Designing a nanobody against a Rhodoferax HAD domain-containing protein

The target is a HAD domain-containing protein from Rhodoferax sp., possibly one domain of a longer chain. Its site combines loops and helices, with aromatic and aliphatic side chains among several acidic ones.

Target sequence: MSPKTLIIFLDFDGVMHPHPCFDANMFTQLPLIEEVLREFPSAEIVISSSWRLDSSFQELKRLLSTDIGQRVIGTTPFYHDPKLDHLQNRPTGYVRQWEIERWMSENSSIEAQWVAVDDYPEWFEPNCPNLLVTSAATGFVENDKQTLRDLIMARLS

Starting nanobody: QVQLQESGGGLVQAGGSLRLSCAASGSISNIIAMGWYRQAPGKEREFVATIGKYGLRYYADSVKGRFTISRDNAKNTVYLQMNSLKPEDTAVYYCAVLQRLDGDPPSFTQYWGQGTQVTVSS

Here is the predicted structure of the unmutated complex.
């Protein structure tokens, strides 16, 4: 049985740090996430954060530890990009999930799996099984590690 | 080190406008965000607005729609346009910059201006 490809979609605000956070505490929760990501080196990373609209791809990679940044293979499309206005089936309401699923359809095999880490569940279908919801007030915390491991393992098995 | 020079504070009637400026100098490489905080007498310092290197803006709910942050990267200067001012906007306004430091993973440090007084009379 072939190993499954897994893509992990990472938001930044409300995940890597509390939101809003515009001080020296920025990315303070990153080491907790990277601990888990290092346990699953075959999983590739795609950035889903609004930061992708304000930073170059190389700048985004440099916000992570070098070994994790090297696993970043892309950024999601932007739902409101005028170049995408020709797409007739863009659903209203689940914006982040649409961006993720669009990236998957364009860039990965049909067998690929995904997990997302995000603090804004309203932009995903209710009870989305691929989503780890963080608290925006804290970002990713110690207790989220096992939830993330469980989501990843369910999709690699 | 980063030095911050604020200007533009003062006294204004309710409903009026002010524009604050803050110029950054010194070791200014890797400034990823510039912004404004404020502190009213007897209260904790609170976030007002920030702008990223390429223009992504965030605002506190209390000022959204009334305040506009902007940035001139060539001058390393951030501006805060404050419209429809209210007496509760009275505070010392502090410029802040967020600098990314080299490292693996990178870390961040923050620099503060000395503050400029904004007073909104009723």
């Amino acid at each position: 049985m072939s190993p499954k490809t897994l893509i992990i979609f990472l938001d930044f605000d409300g995940v890597m740090h509390p939101h809003p956070c515009f001080d020296a505490n920025m990315f303070t929760q990153l080491p907790l996430i990277e601990e888990v990501l290092r346990e699953f080196p075959s999983a590739e990373i795609v950035i889903s954060s609004s930061w992708r609209l304000d930073s170059s791809f190389q700048e985004l990679k440099r916000l992570l530890s070098t070994d994790i940044g090297q696993r970043v293979i892309g950024t999601t499309p932007f739902y409101h990009d005028p170049k995408l206005d020709h797409l007739q089936n863009r659903p209203t309401g689940y914006v982040r999930q649409w961006e993720i699923e669009r990236w998957m359809s364009e860039n990965s095999s049909i067998e690929a799996q995904w997990v997302a880490v995000d603090d804004y569940p309203e932009w995903f279908e209710p009870n989305c099984p691929n989503l780890l919801v963080t608290s925006a007030a804290t970002g990713f915390v110690e207790n989220d590690k096992q939830t993330l491991r469980d989501l990843i393992m369910a999709r690699l098995s | 080190q980063v030095q911050l020079q604020e200007s533009g504070g003062g006294l204004v009637q309710a409903g009026g406008s002010l524009r604050l400026s803050c110029a950054a100098s010194g070791s200014i490489s890797n400034i990823i965000a510039m912004g404004w905080y404020r502190q009213a007498p007897g209260k904790e310092r609170e976030f007002v607005a920030t702008i990223g290197k390429y223009g992504l803006r965030y605002y506190a709910d209390s000022v959204k729609g009334r305040f506009t942050i902007s940035r001139d990267n060539a001058k390393n200067t951030v501006y805060l346009q404050m419209n429809s001012l209210k007496p509760e906007d009275t505070a010392v306004y502090y410029c802040a910059v967020l600098q990314r430091l080299d490292g693996d993973p990178p870390s961040f440090t923050q620099y503060w201006g000395q503050g400029t007084q904004v007073t909104v009379s009723s």

All structures and binding effects described here come from computation, and none has been measured. Numbering is sequential along each chain, not by an antibody scheme.

At the start, the nanobody's framework and CDR2 meet the target's loop around Phe22, and CDR2 also reaches target Asp54 and Glu59. CDR3 stretches from the target's Asp23, Met26 and Phe27 to its Leu63, Ser65 and Thr66. Each variant mutates the incumbent, the best design so far, and is compared with it.

What happens with Y58K in CDR2 and F108Y in CDR3?

Prediction: The variant is expected to be a weaker binder. Binder Tyr58 hydrogen-bonds to target Asp13 and rests against His19 and Phe22, while binder Phe108 lies on target Ala24, Met26 and Phe27. Losing one ring or adding a hydroxyl to the other could hurt, but the variant cannot be placed reliably enough to tell. The starting design stays.

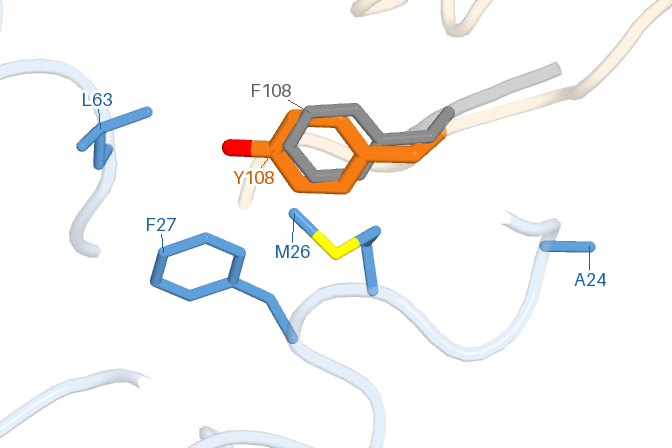
F108Y near target Ala24, Met26, Phe27 and Leu63, with the old side chain gray, the new one orange and target residues blue. In every panel, a dashed line is a polar contact in that particular model; a bond that most other predictions lack is treated as absent in the text.

How do G52A in CDR2 and L98F in CDR3 fare?

Prediction: A weaker binder is expected, and both are dropped. Binder Gly52 has no steady contact, whereas Leu98 sits against target Asp23 and Met26. A rigid ring may crowd that spot, but the new pose is uncertain and neither mutation is isolated.

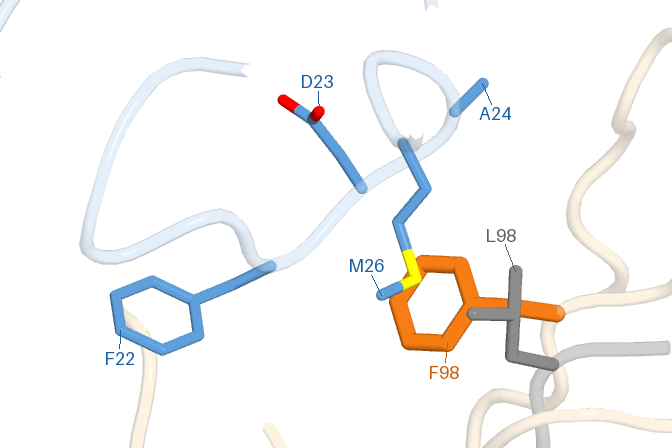
L98F beside target Phe22, Asp23, Ala24 and Met26.

What about Y54W and L56F, both in CDR2?

Prediction: Binding is expected to stay about the same, so neither is kept. Binder Tyr54 lies against target Asp54, Ser55 and Glu59, with a backbone hydrogen bond to Asp54. Tryptophan trades all this for packing on target Trp51. Binder Leu56 only grazes target Ser50 and Asp54, and phenylalanine finds no steady partner. Elsewhere, gains at target Leu64 and Ser65 may offset a lost bond to Asp13.

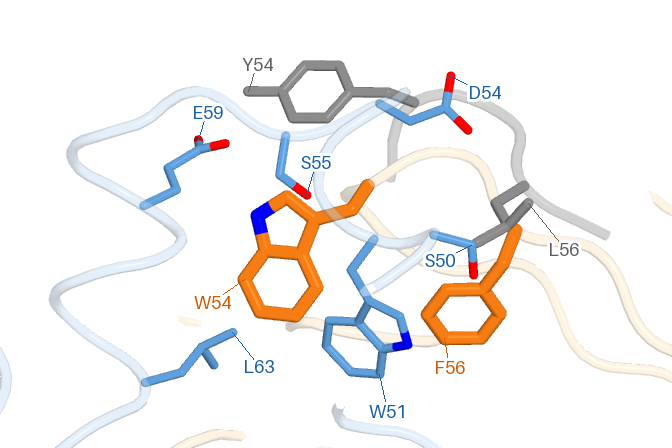
Y54W and L56F with target Ser50, Trp51, Asp54, Ser55, Glu59 and Leu63.

What follows from Y58E in CDR2 with P105Q in CDR3?

Prediction: This pair is expected to make a weaker binder and is discarded. Glutamate puts a negative charge where binder Tyr58 bonds to acidic target Asp13, and glutamine replaces a rigid proline resting on target Ser65. Repulsion or a looser loop is plausible, though no dependable pose emerges.

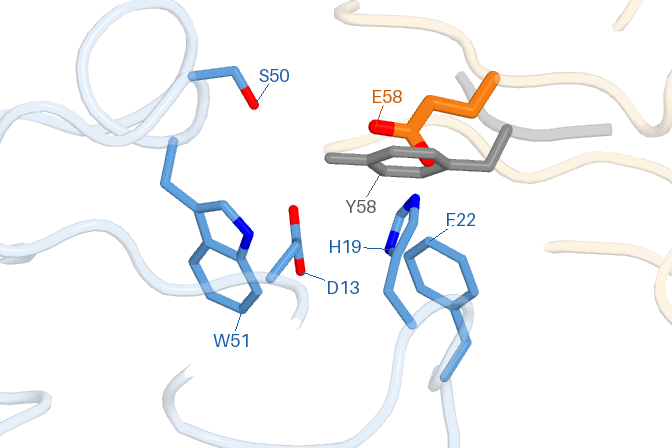
Y58E near target Asp13, His19, Phe22, Ser50 and Trp51.

What does F108W in CDR3 do alone?

Prediction: It is expected to give a weaker binder, so phenylalanine stays. The larger indole may not fit against target Ala24, Met26 and Phe27, although its placement is too uncertain to show a clash.

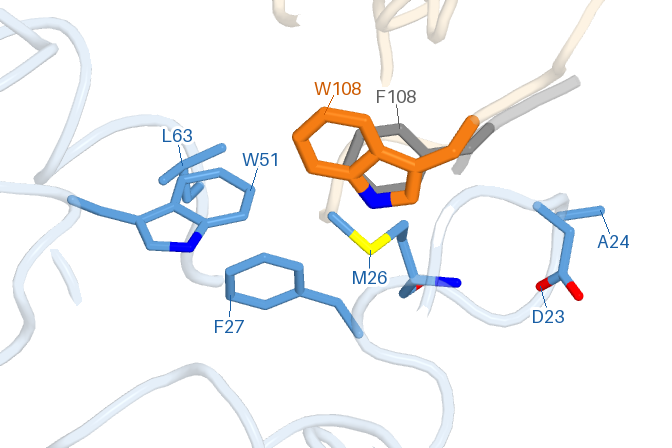
F108W among target Asp23, Ala24, Met26, Phe27, Trp51 and Leu63.

How about L56N in CDR2 plus P105E in CDR3?

Prediction: The incumbent is expected to remain the stronger binder. Polar side chains replace binder Leu56, near target Ser50 and Asp54, and binder Pro105, on target Ser65. With no trustworthy model of the new interface, the cause is unresolved.

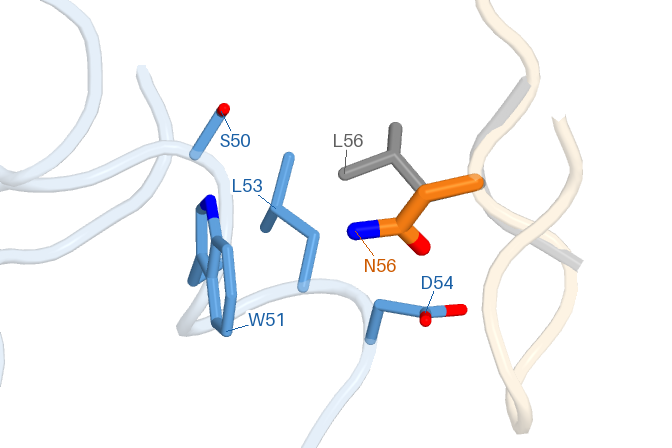
L56N, with the variant laid onto the earlier design's pose, near target Ser50, Trp51, Leu53 and Asp54.

What is the effect of Q110R in CDR3?

Prediction: Expect a weaker binder, leaving the incumbent unchanged. Binder Gln110 hydrogen-bonds to the backbone of target Phe22 and touches Asp23. Arginine might complement that acid yet be too long to preserve the bond; its pose is too doubtful to say.

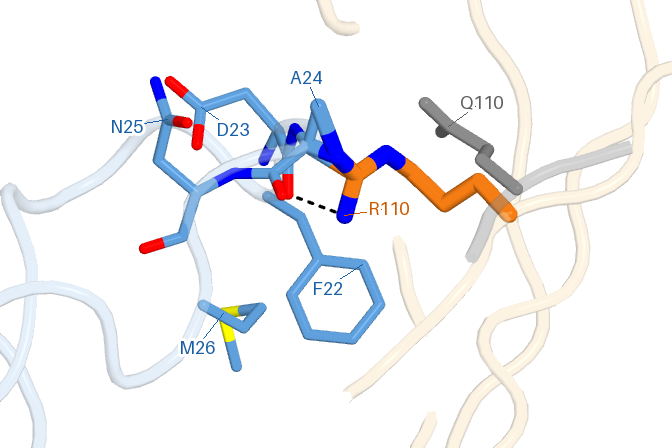
Q110R beside target Phe22, Asp23, Ala24, Asn25 and Met26.

What comes of G52L and G55R in CDR2?

Prediction: The variant is expected to be a far stronger binder and becomes the incumbent. Where Gly52 had no steady contact, binder Leu52 covers part of target Trp51. Binder Arg55 keeps the glycine's backbone bond to target Asp54 and adds a hydrogen bond to the backbone of target Leu53. Binder Lys53 also gains a backbone bond to target Asp54, while binder Tyr54 loses some packing. Both new side chains may contribute.

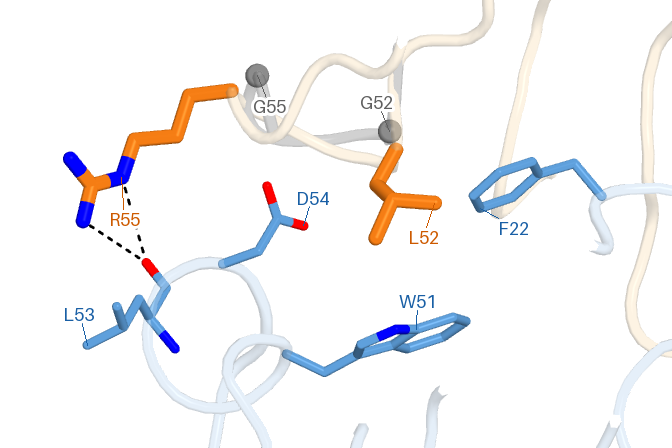
G55R and G52L with target Phe22, Trp51, Leu53 and Asp54.

How does Y54R in CDR2 compare?

Prediction: A stronger binder is expected, and the mutation is carried forward. The tyrosine's hydrogen bond to target Glu59 becomes a salt bridge. Arginine retains the contacts with target Asp54 and adds a bond to its backbone. A long, positively charged hydrogen-bond donor appears to suit this acidic patch.

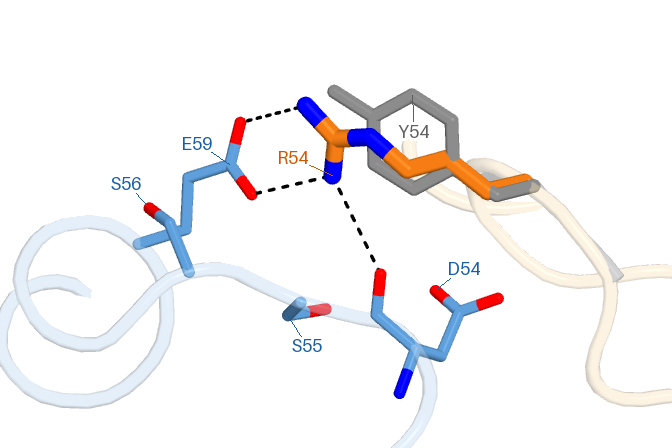
Y54R facing target Asp54, Ser55, Ser56 and Glu59.

What does R55N in CDR2 bring?

Prediction: It is expected to be a weaker binder, so Arg55 stays. Asparagine preserves the backbone bond to target Asp54 but loses the bond to the backbone of target Leu53, probably because it is too short. This supports a role for arginine's side chain.

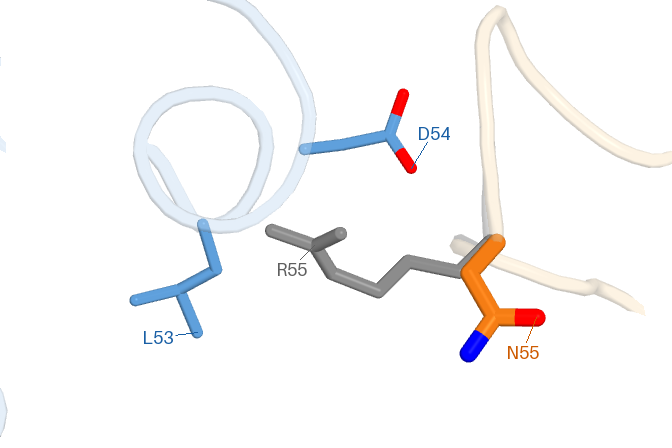
R55N next to target Leu53 and Asp54.

And K53R, also in CDR2?

Prediction: This variant is expected to be a stronger binder and takes over. Both lysine and arginine pack and form a salt bridge with target Glu59, and both bond through the backbone to target Asp54. These contacts do not explain the gain, though binder Asp104 no longer sits close to the like-charged target Asp67.

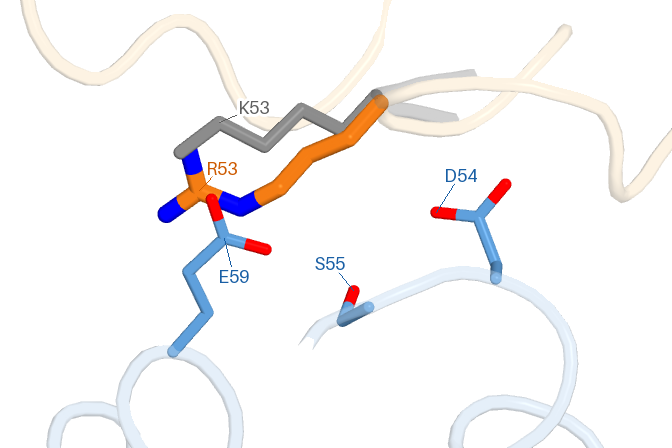
K53R with target Asp54, Ser55 and Glu59.

What happens with P105A and T109A in CDR3?

Prediction: A far weaker binder is expected, and neither is retained. Binder position 105 skims target Ser65 before and after, while Ala109 loses threonine's faint touch on target Ala24. Despite some gains elsewhere, binder Asp104 loses its packing on target Ser65, and binder Phe108 leaves target Met26. The mutated residues may matter mainly by shaping the loop.

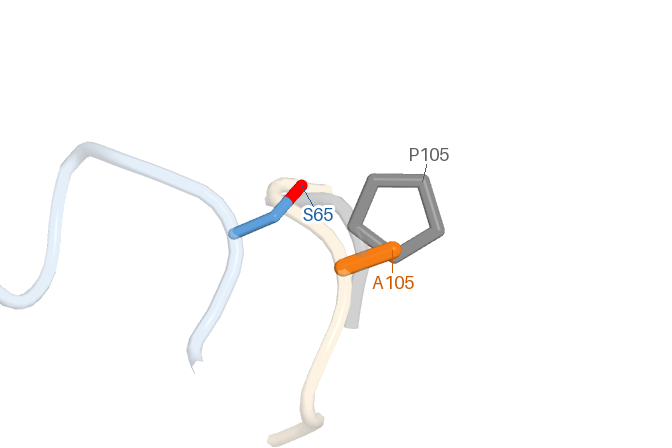
P105A beside target Ser65.

Where does R53Y in CDR2 lead?

Prediction: It is expected to make a far weaker binder, so Arg53 remains. Tyrosine keeps the backbone bond to target Asp54 and lies against target Ser55 and Glu59, but forms no salt bridge. Since lysine and arginine both make that bridge, positive charge seems to be what is missing.

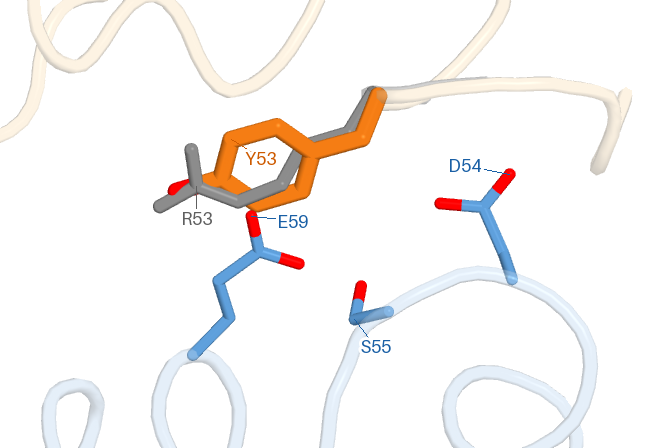
R53Y near target Asp54, Ser55 and Glu59.

How do T50Y in CDR2 and R100L in CDR3 perform?

Prediction: Together they are expected to yield a stronger binder, the new incumbent. Binder Thr50 touches only target Phe22; tyrosine also lies against Cys21 and hydrogen-bonds to its backbone. Binder Leu100 exchanges arginine's bond to the backbone of target Arg62 for hydrophobic contact with Leu63. Binder Ala33 and Tyr37 gain packing on target Phe22 as Tyr58 loses it. Better burial of nonpolar surface may help, but the credit cannot be divided.

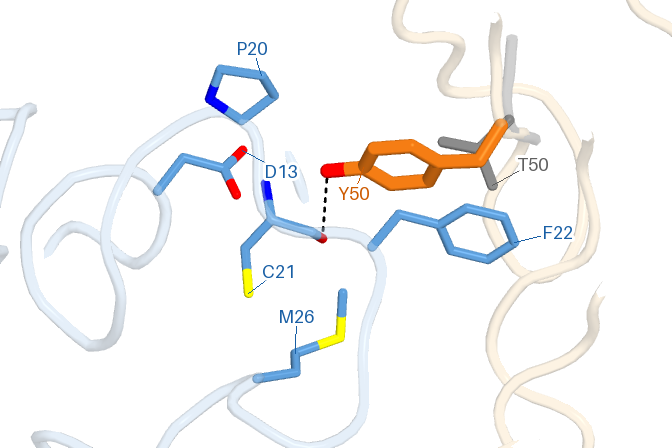
T50Y with target Asp13, Pro20, Cys21, Phe22 and Met26.

What does F108L in CDR3 change?

Prediction: The variant is expected to be neither stronger nor weaker, and Phe108 stays. Leucine keeps contact with target Met26 but loses Phe27, while binder Tyr50 picks up Met26. Given the tryptophan result, this position seems to tolerate a smaller hydrophobic group better than a larger one.

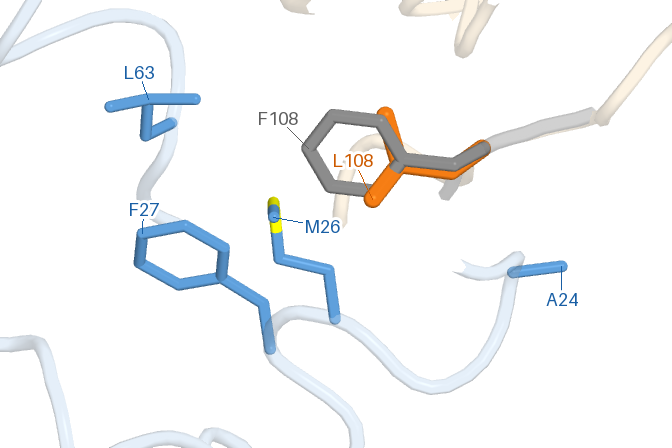
F108L near target Ala24, Met26, Phe27 and Leu63.

What results from L52F in CDR2 with P105E in CDR3?

Prediction: This is expected to be a far weaker binder, and both are set aside. Binder Phe52 still meets target Trp51 but loses leucine's contact with target Asp54, and binder Tyr58 loses its hydrogen bond to Trp51. Binder Glu105 brushes only target Ser65, whereas proline also grazed Leu30 and Glu34. Crowding by the ring, added negative charge or lost rigidity could each contribute.

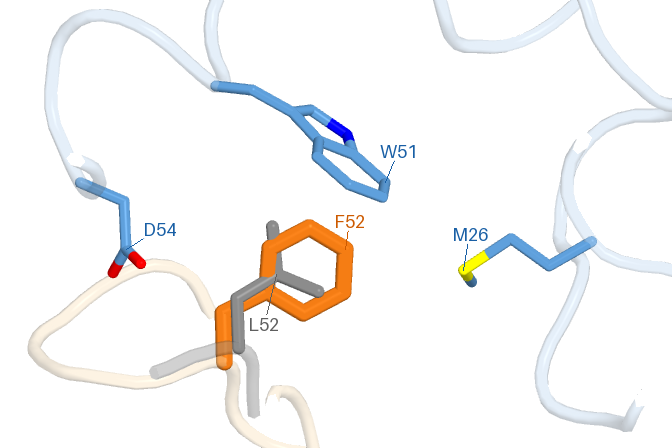
L52F with target Met26, Trp51 and Asp54.

What does R54D in CDR2 do?

Prediction: A weaker binder is expected, so arginine is kept. Aspartate holds only the backbone bond to target Asp54, losing the other contacts there and the salt bridge with target Glu59. A short acid is probably repelled by this patch.

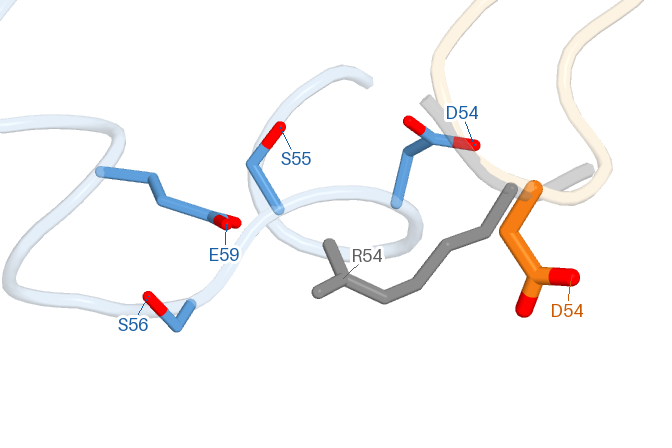
R54D facing target Asp54, Ser55, Ser56 and Glu59.

The overall best design carries T50Y, G52L, K53R, Y54R, G55R and R100L. It has a confidently modelled interface and is expected to be a far stronger binder than the start.

Final nanobody: QVQLQESGGGLVQAGGSLRLSCAASGSISNIIAMGWYRQAPGKEREFVAYILRRRLRYYADSVKGRFTISRDNAKNTVYLQMNSLKPEDTAVYYCAVLQLLDGDPPSFTQYWGQGTQVTVSS

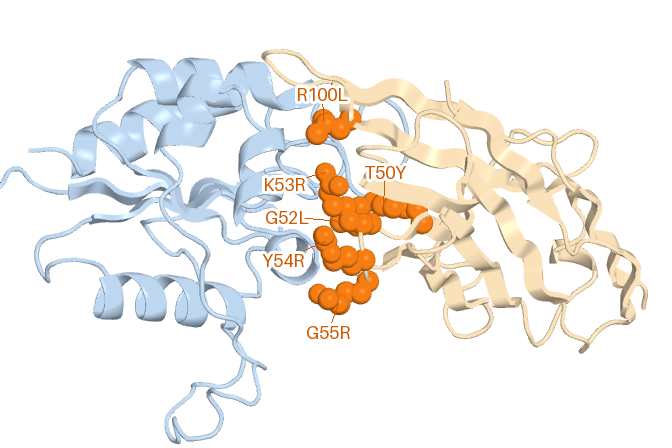
The final complex, with the target pale blue, the binder pale orange and side chains that differ from the start as orange spheres.

For this target, the predictions favor a positively charged CDR2. Arginines at binder positions 53 and 54 pair with target Glu59, arginine at 55 reaches the backbone of target Leu53, and the loop's backbone bonds to target Asp54. They also favor covering nonpolar surface: binder Tyr50, Tyr37, Phe47 and Leu98 surround target Phe22, Leu52 meets target Trp51, and Leu100 meets target Leu63. Position 108 suits phenylalanine or leucine against target Met26. Binder Tyr58, Asp104 and Gln110 supply hydrogen bonds to target Asp13, Thr66 and the Phe22 backbone, respectively.

The predictions argue against tyrosine at binder position 53, aspartate at 54, asparagine at 55, tryptophan at 108 and arginine at 110. Every variant replacing binder Tyr58 or Pro105 is also expected to be weaker, although each carried another mutation, so keeping those residues is a precaution.